The target is a bacterial cytotoxin.

Target sequence: MEFIFTDRFKKSYKKLSKDEQKALHKKLSLMSRNTHHPSLRTKKVQGTNDIFECSVSMSIRMTWKYDRESIVLRVVGKHDEVLKNP

Starting nanobody, numbered sequentially along the chain: QVQLAETGGGLVQPGGARTLSCAASESFLGLFTMGWYRQAPGKPRELVAEIRPSGRTNYGDSLKGRFTISRDNAANTVNLQMNNLAPEDTALYYCNARGSTSRGREEYWGQGTQVTVSS

Predicted structure:
């Protein structure tokens, strides 16, 4: 599967620390093979039809949706901020 | 403004080694596929190596085994290790970054750095 990232995702990625970016890249590698890899802890976001979330690190989450054969990355950041507007 | 800056070019003897480095001005380029292309006089530009955000690599058909691409997202750099260089490797080497975004495909090129293998 291929990644498509949004302007919102680019902006949120830039706010991450270098360690958080490193953690994200490890998770992106897992996602490219299997979006339901156990270590991602993938869940559907409550109250949405098509938005998913996963753990990047203890305090960092990211969200996406599927678009045909692509993964559209929506936002990455602190848990509370991400889930206010996934 | 996105900029890619290549360093590490120069004159090298046959059989020698050299590392090229590409510095990206924006950290979000860690989300892009980045890589190296080269163009010798009178020849078309060709892929040397690329590395995806996932870490997956791809090499030009005739270059595999002598060249290694790596990415350091903490430093916003992509490096090309070139070993056992030969005169046919003489070319202008370009850094490239490309990604699929919600606004369409984005692609960026550096100015290039010359590698010359004297025979």
């Amino acid at each position: 599967m291929e990644f498509i990232f949004t302007d919102r995702f680019k902006k949120s990625y830039k706010k991450l620390s270098k360690d958080e970016q490193k953690a994200l890249h490890k998770k992106l590698s897992l996602m490219s093979r299997n979006t339901h890899h156990p270590s991602l802890r993938t869940k559907k976001v409550q109250g949405t039809n098509d938005i998913f979330e996963c753990s990047v690190s203890m305090s960092i989450r990211m969200t996406w949706k599927y678009d045909r054969e692509s993964i559209v990355l929506r936002v990455v950041g602190k848990h509370d901020e991400v889930l206010k507007n996934p | 403004q996105v900029q890619l800056a290549e360093t590490g070019g120069g004159l090298v003897q046959p059989g020698g080694a050299r590392t090229l480095s590409c510095a990206a001005s924006e950290s979000f380029l860690g989300l892009f596929t980045m890589g190296w292309y080269r163009q010798a006089p009178g020849k078309p530009r060709e892929l040397v190596a690329e590395i995806r955000p996932s870490g997956r690599t791809n090499y030009g058909d005739s270059l595999k085994g002598r060249f290694t691409i790596s990415r350091d997202n903490a430093a916003n750099t992509v490096n090309l290790q070139m070993n056992n260089l030969a005169p046919e490797d003489t070319a202008l080497y370009y850094c490239n970054a490309r990604g699929s975004t919600s606004r369409g495909r984005e692609e960026y090129w550096g100015q290039g750095t010359q590698v010359t293998v004297s025979s």

All structures and effects described here are computational predictions, evaluated at the interface rather than measured.

## Round 1: S100->L

S100->L, in the nanobody's CDR3, was predicted to be neutral. The serine made a backbone-to-backbone hydrogen bond with F5, on a strand of the target. Leucine kept that bond and added packing against the target's I4, but the extra hydrophobic contact brought no evident benefit. The starting sequence remained the working design.

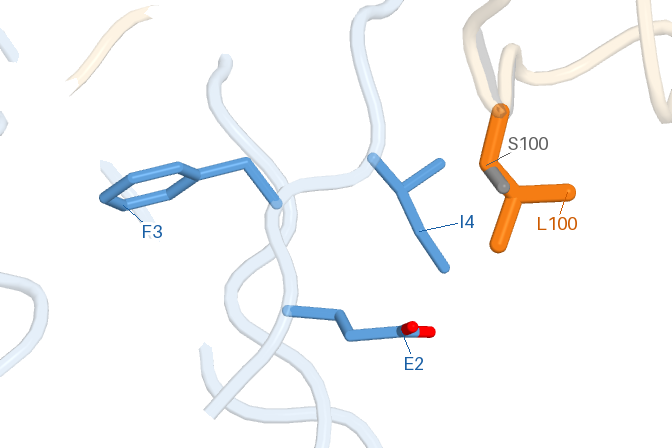
S100->L beside the target's E2, F3 and I4, with the old side chain in gray, the new one in orange and target residues in blue. These views use one predicted model apiece and draw its polar contacts as dashes; the discussion ignores those that don't recur across predictions.

## Round 2: R103->H

With R103->H, also in CDR3, computed binding went up. Arginine had formed a salt bridge with D7, in a target helix; histidine hydrogen-bonded to D7 and packed against it, while the nanobody's T101 lost its contact with the target's F5. A compact, less flexible ring may suit this aspartate better than a long charged chain. H103 entered the working design.

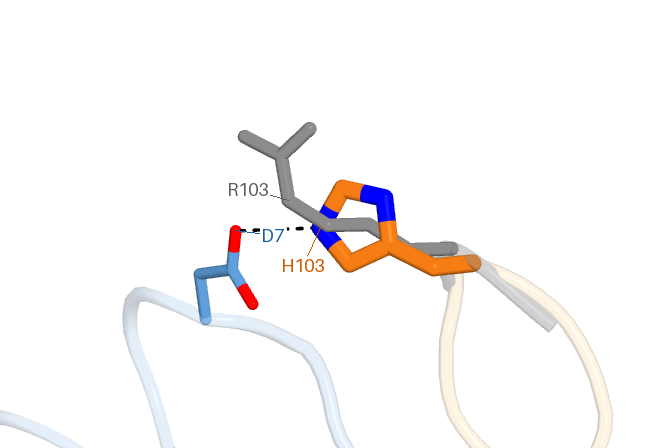
R103->H next to the target's D7.

## Round 3: H103->N

H103->N left the modelled interaction about as strong as before. Asparagine preserved the hydrogen bond to the target's D7 without packing on it, and the nanobody's T101 lost a contact with the target's K10. The ring therefore seemed dispensable: what histidine and asparagine share is a fairly short, polar side chain that can donate a hydrogen bond. Histidine stayed.

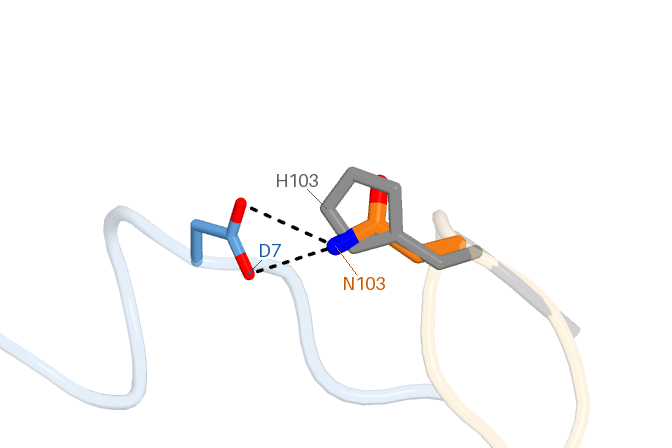
H103->N with D7 of the target.

## Round 4: S100->R

S100->R made little difference to the score. In the working design's model, serine hydrogen-bonded to the target's E2 and touched I4, besides its backbone bond to F5. Arginine kept the I4 and F5 contacts, formed a salt bridge with E2 and reached the target's S70 with a hydrogen bond. The cost of desolvating and ordering an arginine may have cancelled those gains, and serine was retained.

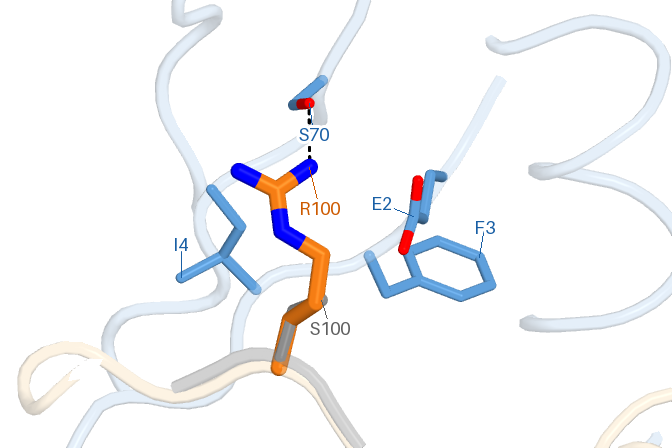
S100->R among target residues E2, F3, I4 and S70.

## Round 5: L31->F

In CDR1, L31->F was predicted to diminish binding sharply. Leucine sat against an aromatic cluster of the target, made of F5 from the strand and F9 and Y13 from a helix. Phenylalanine still touched F5 and Y13, but left F9 and met H25 and L28 instead. The nanobody's F28 and T101 also lost their packing on the target's K14 and K10, respectively. The larger, flat ring probably could not settle where leucine did, and the mutation was dropped.

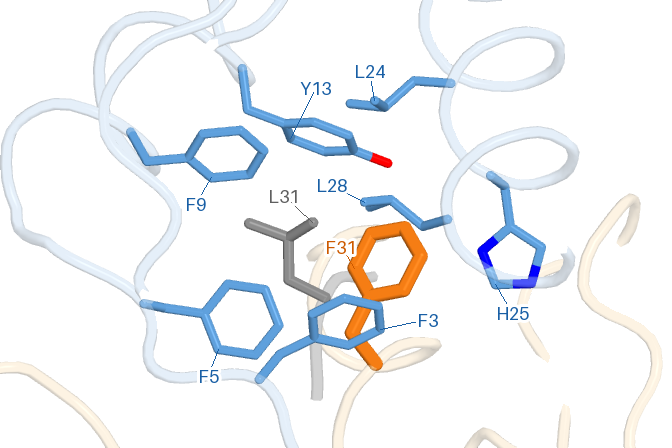
L31->F surrounded by the target's F3, F5, F9, Y13, L24, H25 and L28.

## Round 6: L31->Y

The modelled interaction became much weaker with L31->Y. Tyrosine kept leucine's contacts with the target's F5 and Y13, added L24, H25 and L28, and hydrogen-bonded to Y13. Like phenylalanine, though, it lost F9. The nanobody's F28 again came off the target's K14, and its S54 stopped packing on the target's S29. Touching more residues apparently could not make up for a poor fit, so leucine stayed.

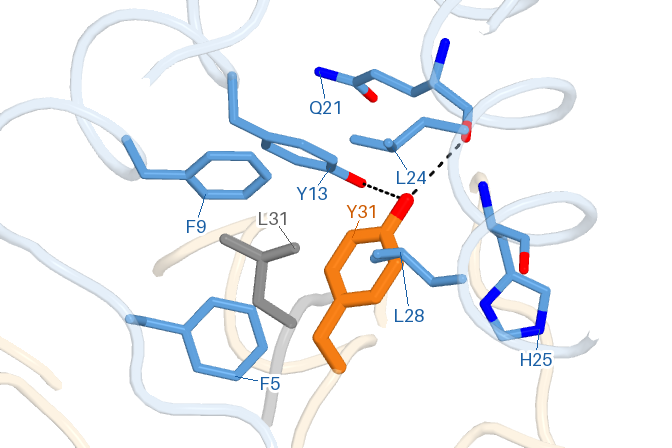
L31->Y with target residues F5, F9, Y13, Q21, L24, H25 and L28.

## Round 7: L31->M

L31->M was inferior by the score, though less so than the aromatic replacements. Methionine preserved leucine's packing on the target's F5, F9 and Y13 and also reached K10, so the contacts alone did not explain the decline. An unbranched, more flexible chain may fill the space less snugly. The working design kept L31.

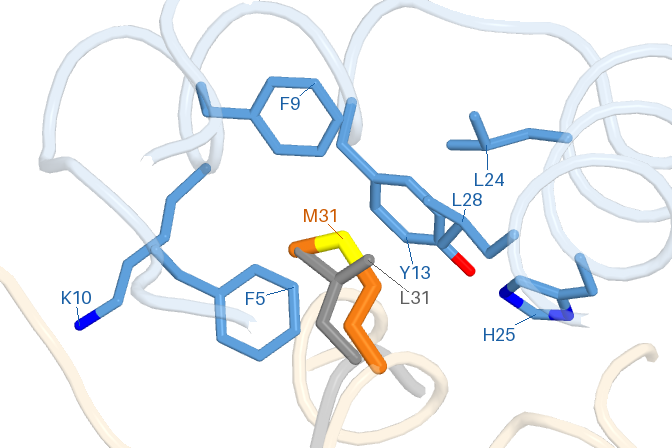
L31->M near the target's F5, F9, K10, Y13, L24, H25 and L28.

## Round 8: S102->T

Back in CDR3, S102->T was predicted to boost binding. Both residues made a backbone-to-backbone hydrogen bond with the target's F5, but threonine also packed on T6, in the loop just past the strand, which serine did not do in the working design. The added methyl group plausibly supplied that contact, and beta-branching favors the extended backbone needed for strand pairing. T102 joined H103 in the working design.

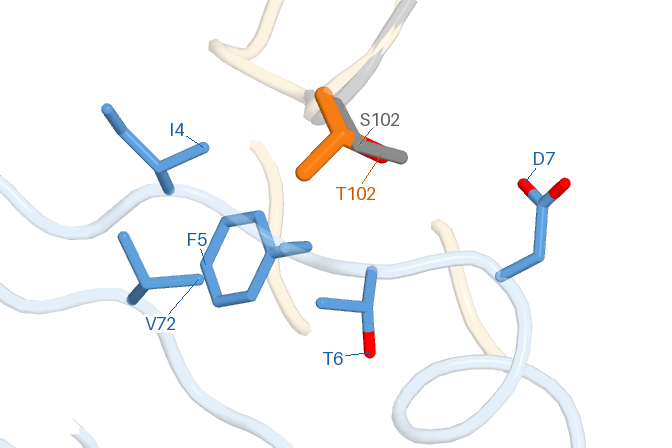
S102->T alongside target residues I4, F5, T6, D7 and V72.

## Round 9: S100->R

S100->R, now with T102 in place, again had a neutral predicted effect. Serine bonded to the target's E2 and to the F5 backbone. Arginine kept the backbone bond, made a salt bridge with E2, packed on E2 and I4, and hydrogen-bonded to the target's S70. With serine, leucine and arginine faring alike, the backbone pairing seemed to matter more here than the side chain. S100 remained.

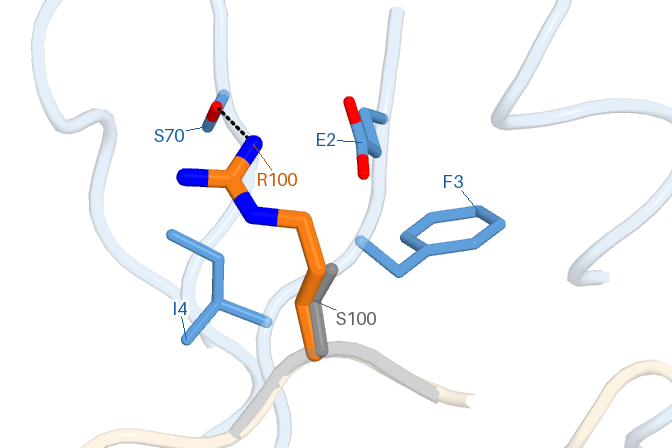
S100->R beside E2, F3, I4 and S70 of the target.

## Round 10: L31->S

Computed binding fell steeply with L31->S. Of leucine's partners on the target, serine reached only F5, abandoning F9 and Y13. The nanobody's F28 picked up Y13 and its T101 picked up F5, without making good the loss. A small polar residue presumably left this hydrophobic site underfilled, whereas the aromatics had seemed too bulky for it. Leucine was kept.

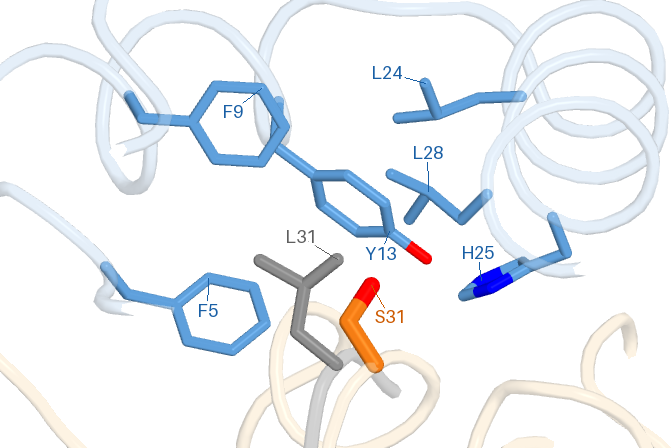
L31->S facing the target's F5, F9, Y13, L24, H25 and L28.

## Round 11: E106->D

The CDR3 mutation E106->D was predicted to be deleterious. Glutamate and aspartate each formed a salt bridge with K10 on the target's helix, so no lost contact accounted for the result. Aspartate is a methylene shorter and may have reached the lysine with poorer geometry. E106 stayed.

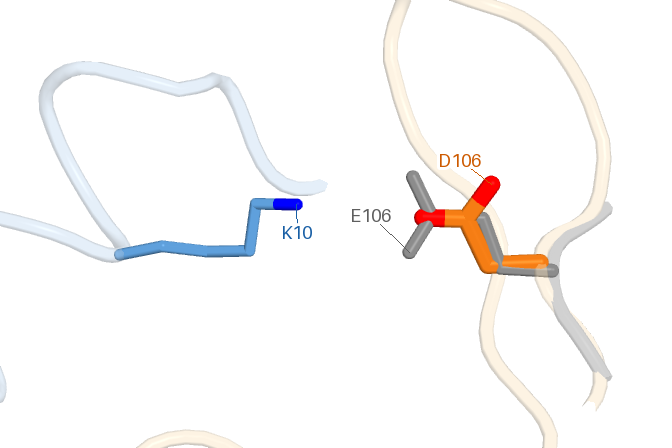
E106->D opposite the target's K10.

## Round 12: F28->V

The modelled interaction weakened with F28->V, in CDR1. Phenylalanine lay against the target's K10 and K14, a helical turn apart, and valine still touched both. Elsewhere, the nanobody's L31 gained a contact with K10, while H103 stopped packing on the target's D7. Lysines offer long aliphatic stems, which a broad ring probably covers better than valine can. Phenylalanine was retained.

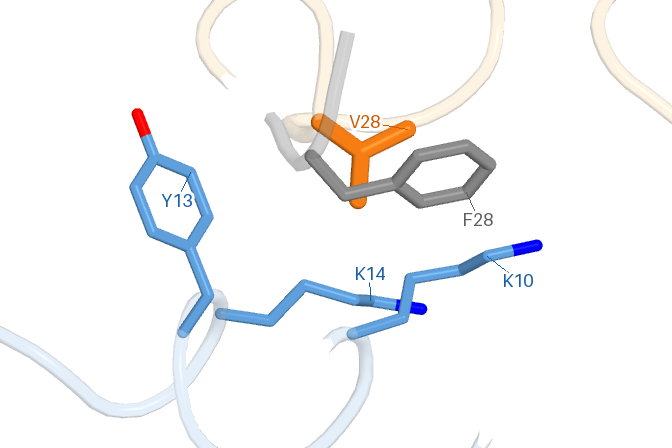
F28->V with K10, Y13 and K14 of the target.

## Round 13: G30->I

G30->I, also in CDR1, left computed binding essentially unchanged. Glycine had only grazed the target's Y13 and H25, and isoleucine, for all its bulk, did no more. The nanobody's P53, in CDR2, gained packing on the target's F3, but F28 lost its contact with the target's K14, and these shifts may have offset each other. The mutation was not carried forward.

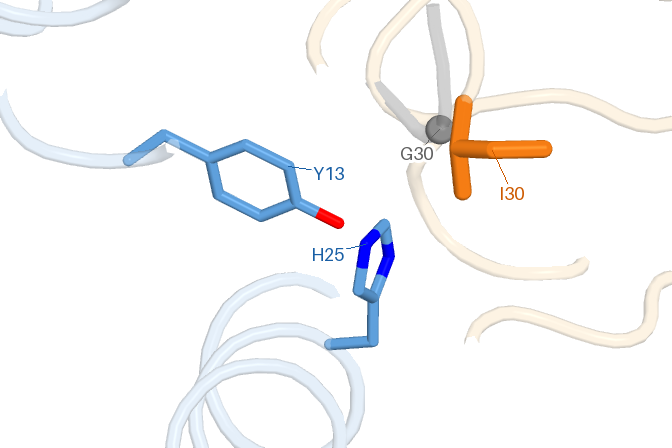
G30->I near the target's Y13 and H25.

## Round 14: T102->R

By the score, T102->R was far inferior. Arginine still packed on the target's T6, but the backbone hydrogen bond to F5, which both serine and threonine had made, was gone. Next door, H103 lost its packing on the target's D7. The long side chain likely pulled this stretch of CDR3 away from its pairing with the strand. T102 stayed.

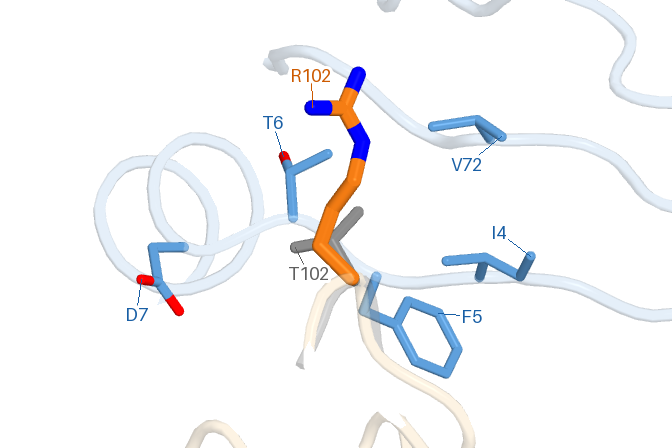
T102->R beside the target's I4, F5, T6, D7 and V72.

## Round 15: F28->W

F28->W was predicted neither to help nor to harm binding. Tryptophan lay on the target's K10 and K14 just as phenylalanine had. Taken with the valine result, this suggested that the lysines favor a broad aromatic face, with nothing more to gain from enlarging it. The working design kept F28.

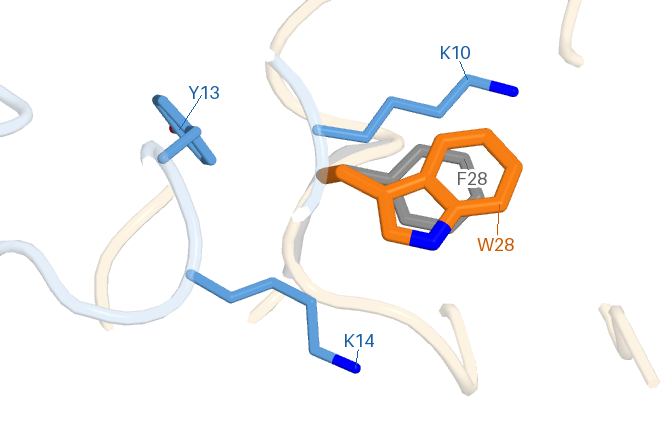
F28->W alongside target residues K10, Y13 and K14.

## Round 16: G30->L

With G30->L, the modelled interaction became much stronger. Where glycine had hardly reached the target's Y13 and H25, leucine packed against Y13. The nanobody's P53 gained packing on the target's F3, and framework residue R71 now hydrogen-bonded to H25 and packed against it.

Isoleucine had also brought P53 onto F3, so that contact alone was unlikely to explain the gain. Leucine branches one carbon farther from the backbone, which may have let it reach Y13 and seat the framework against H25 without costing F28 its contact with the target's K14. L30 was adopted.

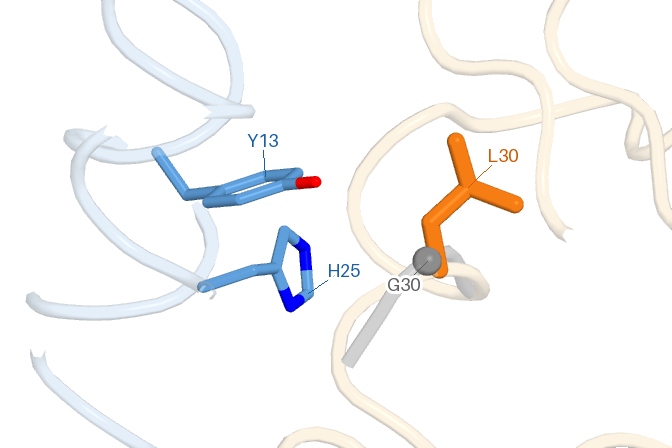
G30->L with Y13 and H25 of the target.

## The final design

The best design combined G30->L, S102->T and R103->H. Its predicted binding was far stronger than that of the starting nanobody, and its interface was modelled with confidence.

Final sequence: QVQLAETGGGLVQPGGARTLSCAASESFLLLFTMGWYRQAPGKPRELVAEIRPSGRTNYGDSLKGRFTISRDNAANTVNLQMNNLAPEDTALYYCNARGSTTHGREEYWGQGTQVTVSS

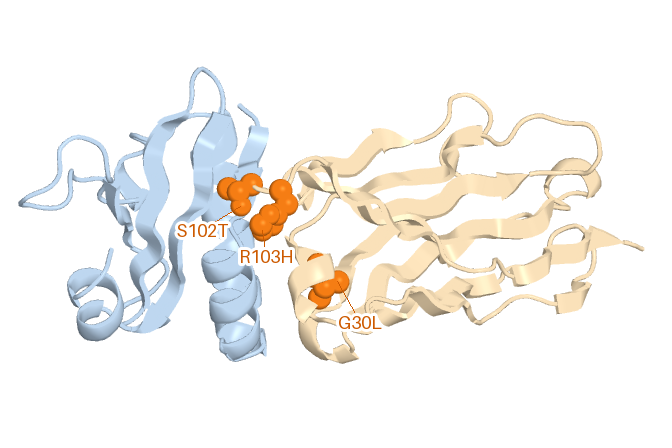
The whole final complex, with the target in pale blue, the nanobody in pale orange and side chains that differ from the start as orange spheres.

## What this target wants from a binder

The predictions favor a hydrophobic CDR1 of the right shape. Leucine at nanobody position 31 fitted the target's F5, F9 and Y13 better than any replacement tried, and leucine at 30 added packing on Y13 where isoleucine did not. Position 28 did best with an aromatic ring across the target's K10 and K14.

In CDR3, they favor preserving the backbone pairing of positions 100 and 102 with the target's F5. Position 100 tolerated varied side chains, whereas 102 did best with threonine against the target's T6. A compact hydrogen-bond donor at 103, histidine or asparagine, suited the target's D7, and glutamate at 106 suited its K10. The nanobody's E26, F32, R71, N73 and N76 also contacted the target in the final model, but were never varied.

The predictions argue most strongly against aromatics or serine at 31 and arginine at 102, and also against methionine at 31, valine at 28 and aspartate at 106. Extra contacts alone were a poor guide; those that left the aromatic-site packing and the strand pairing intact were the ones with a chance of helping.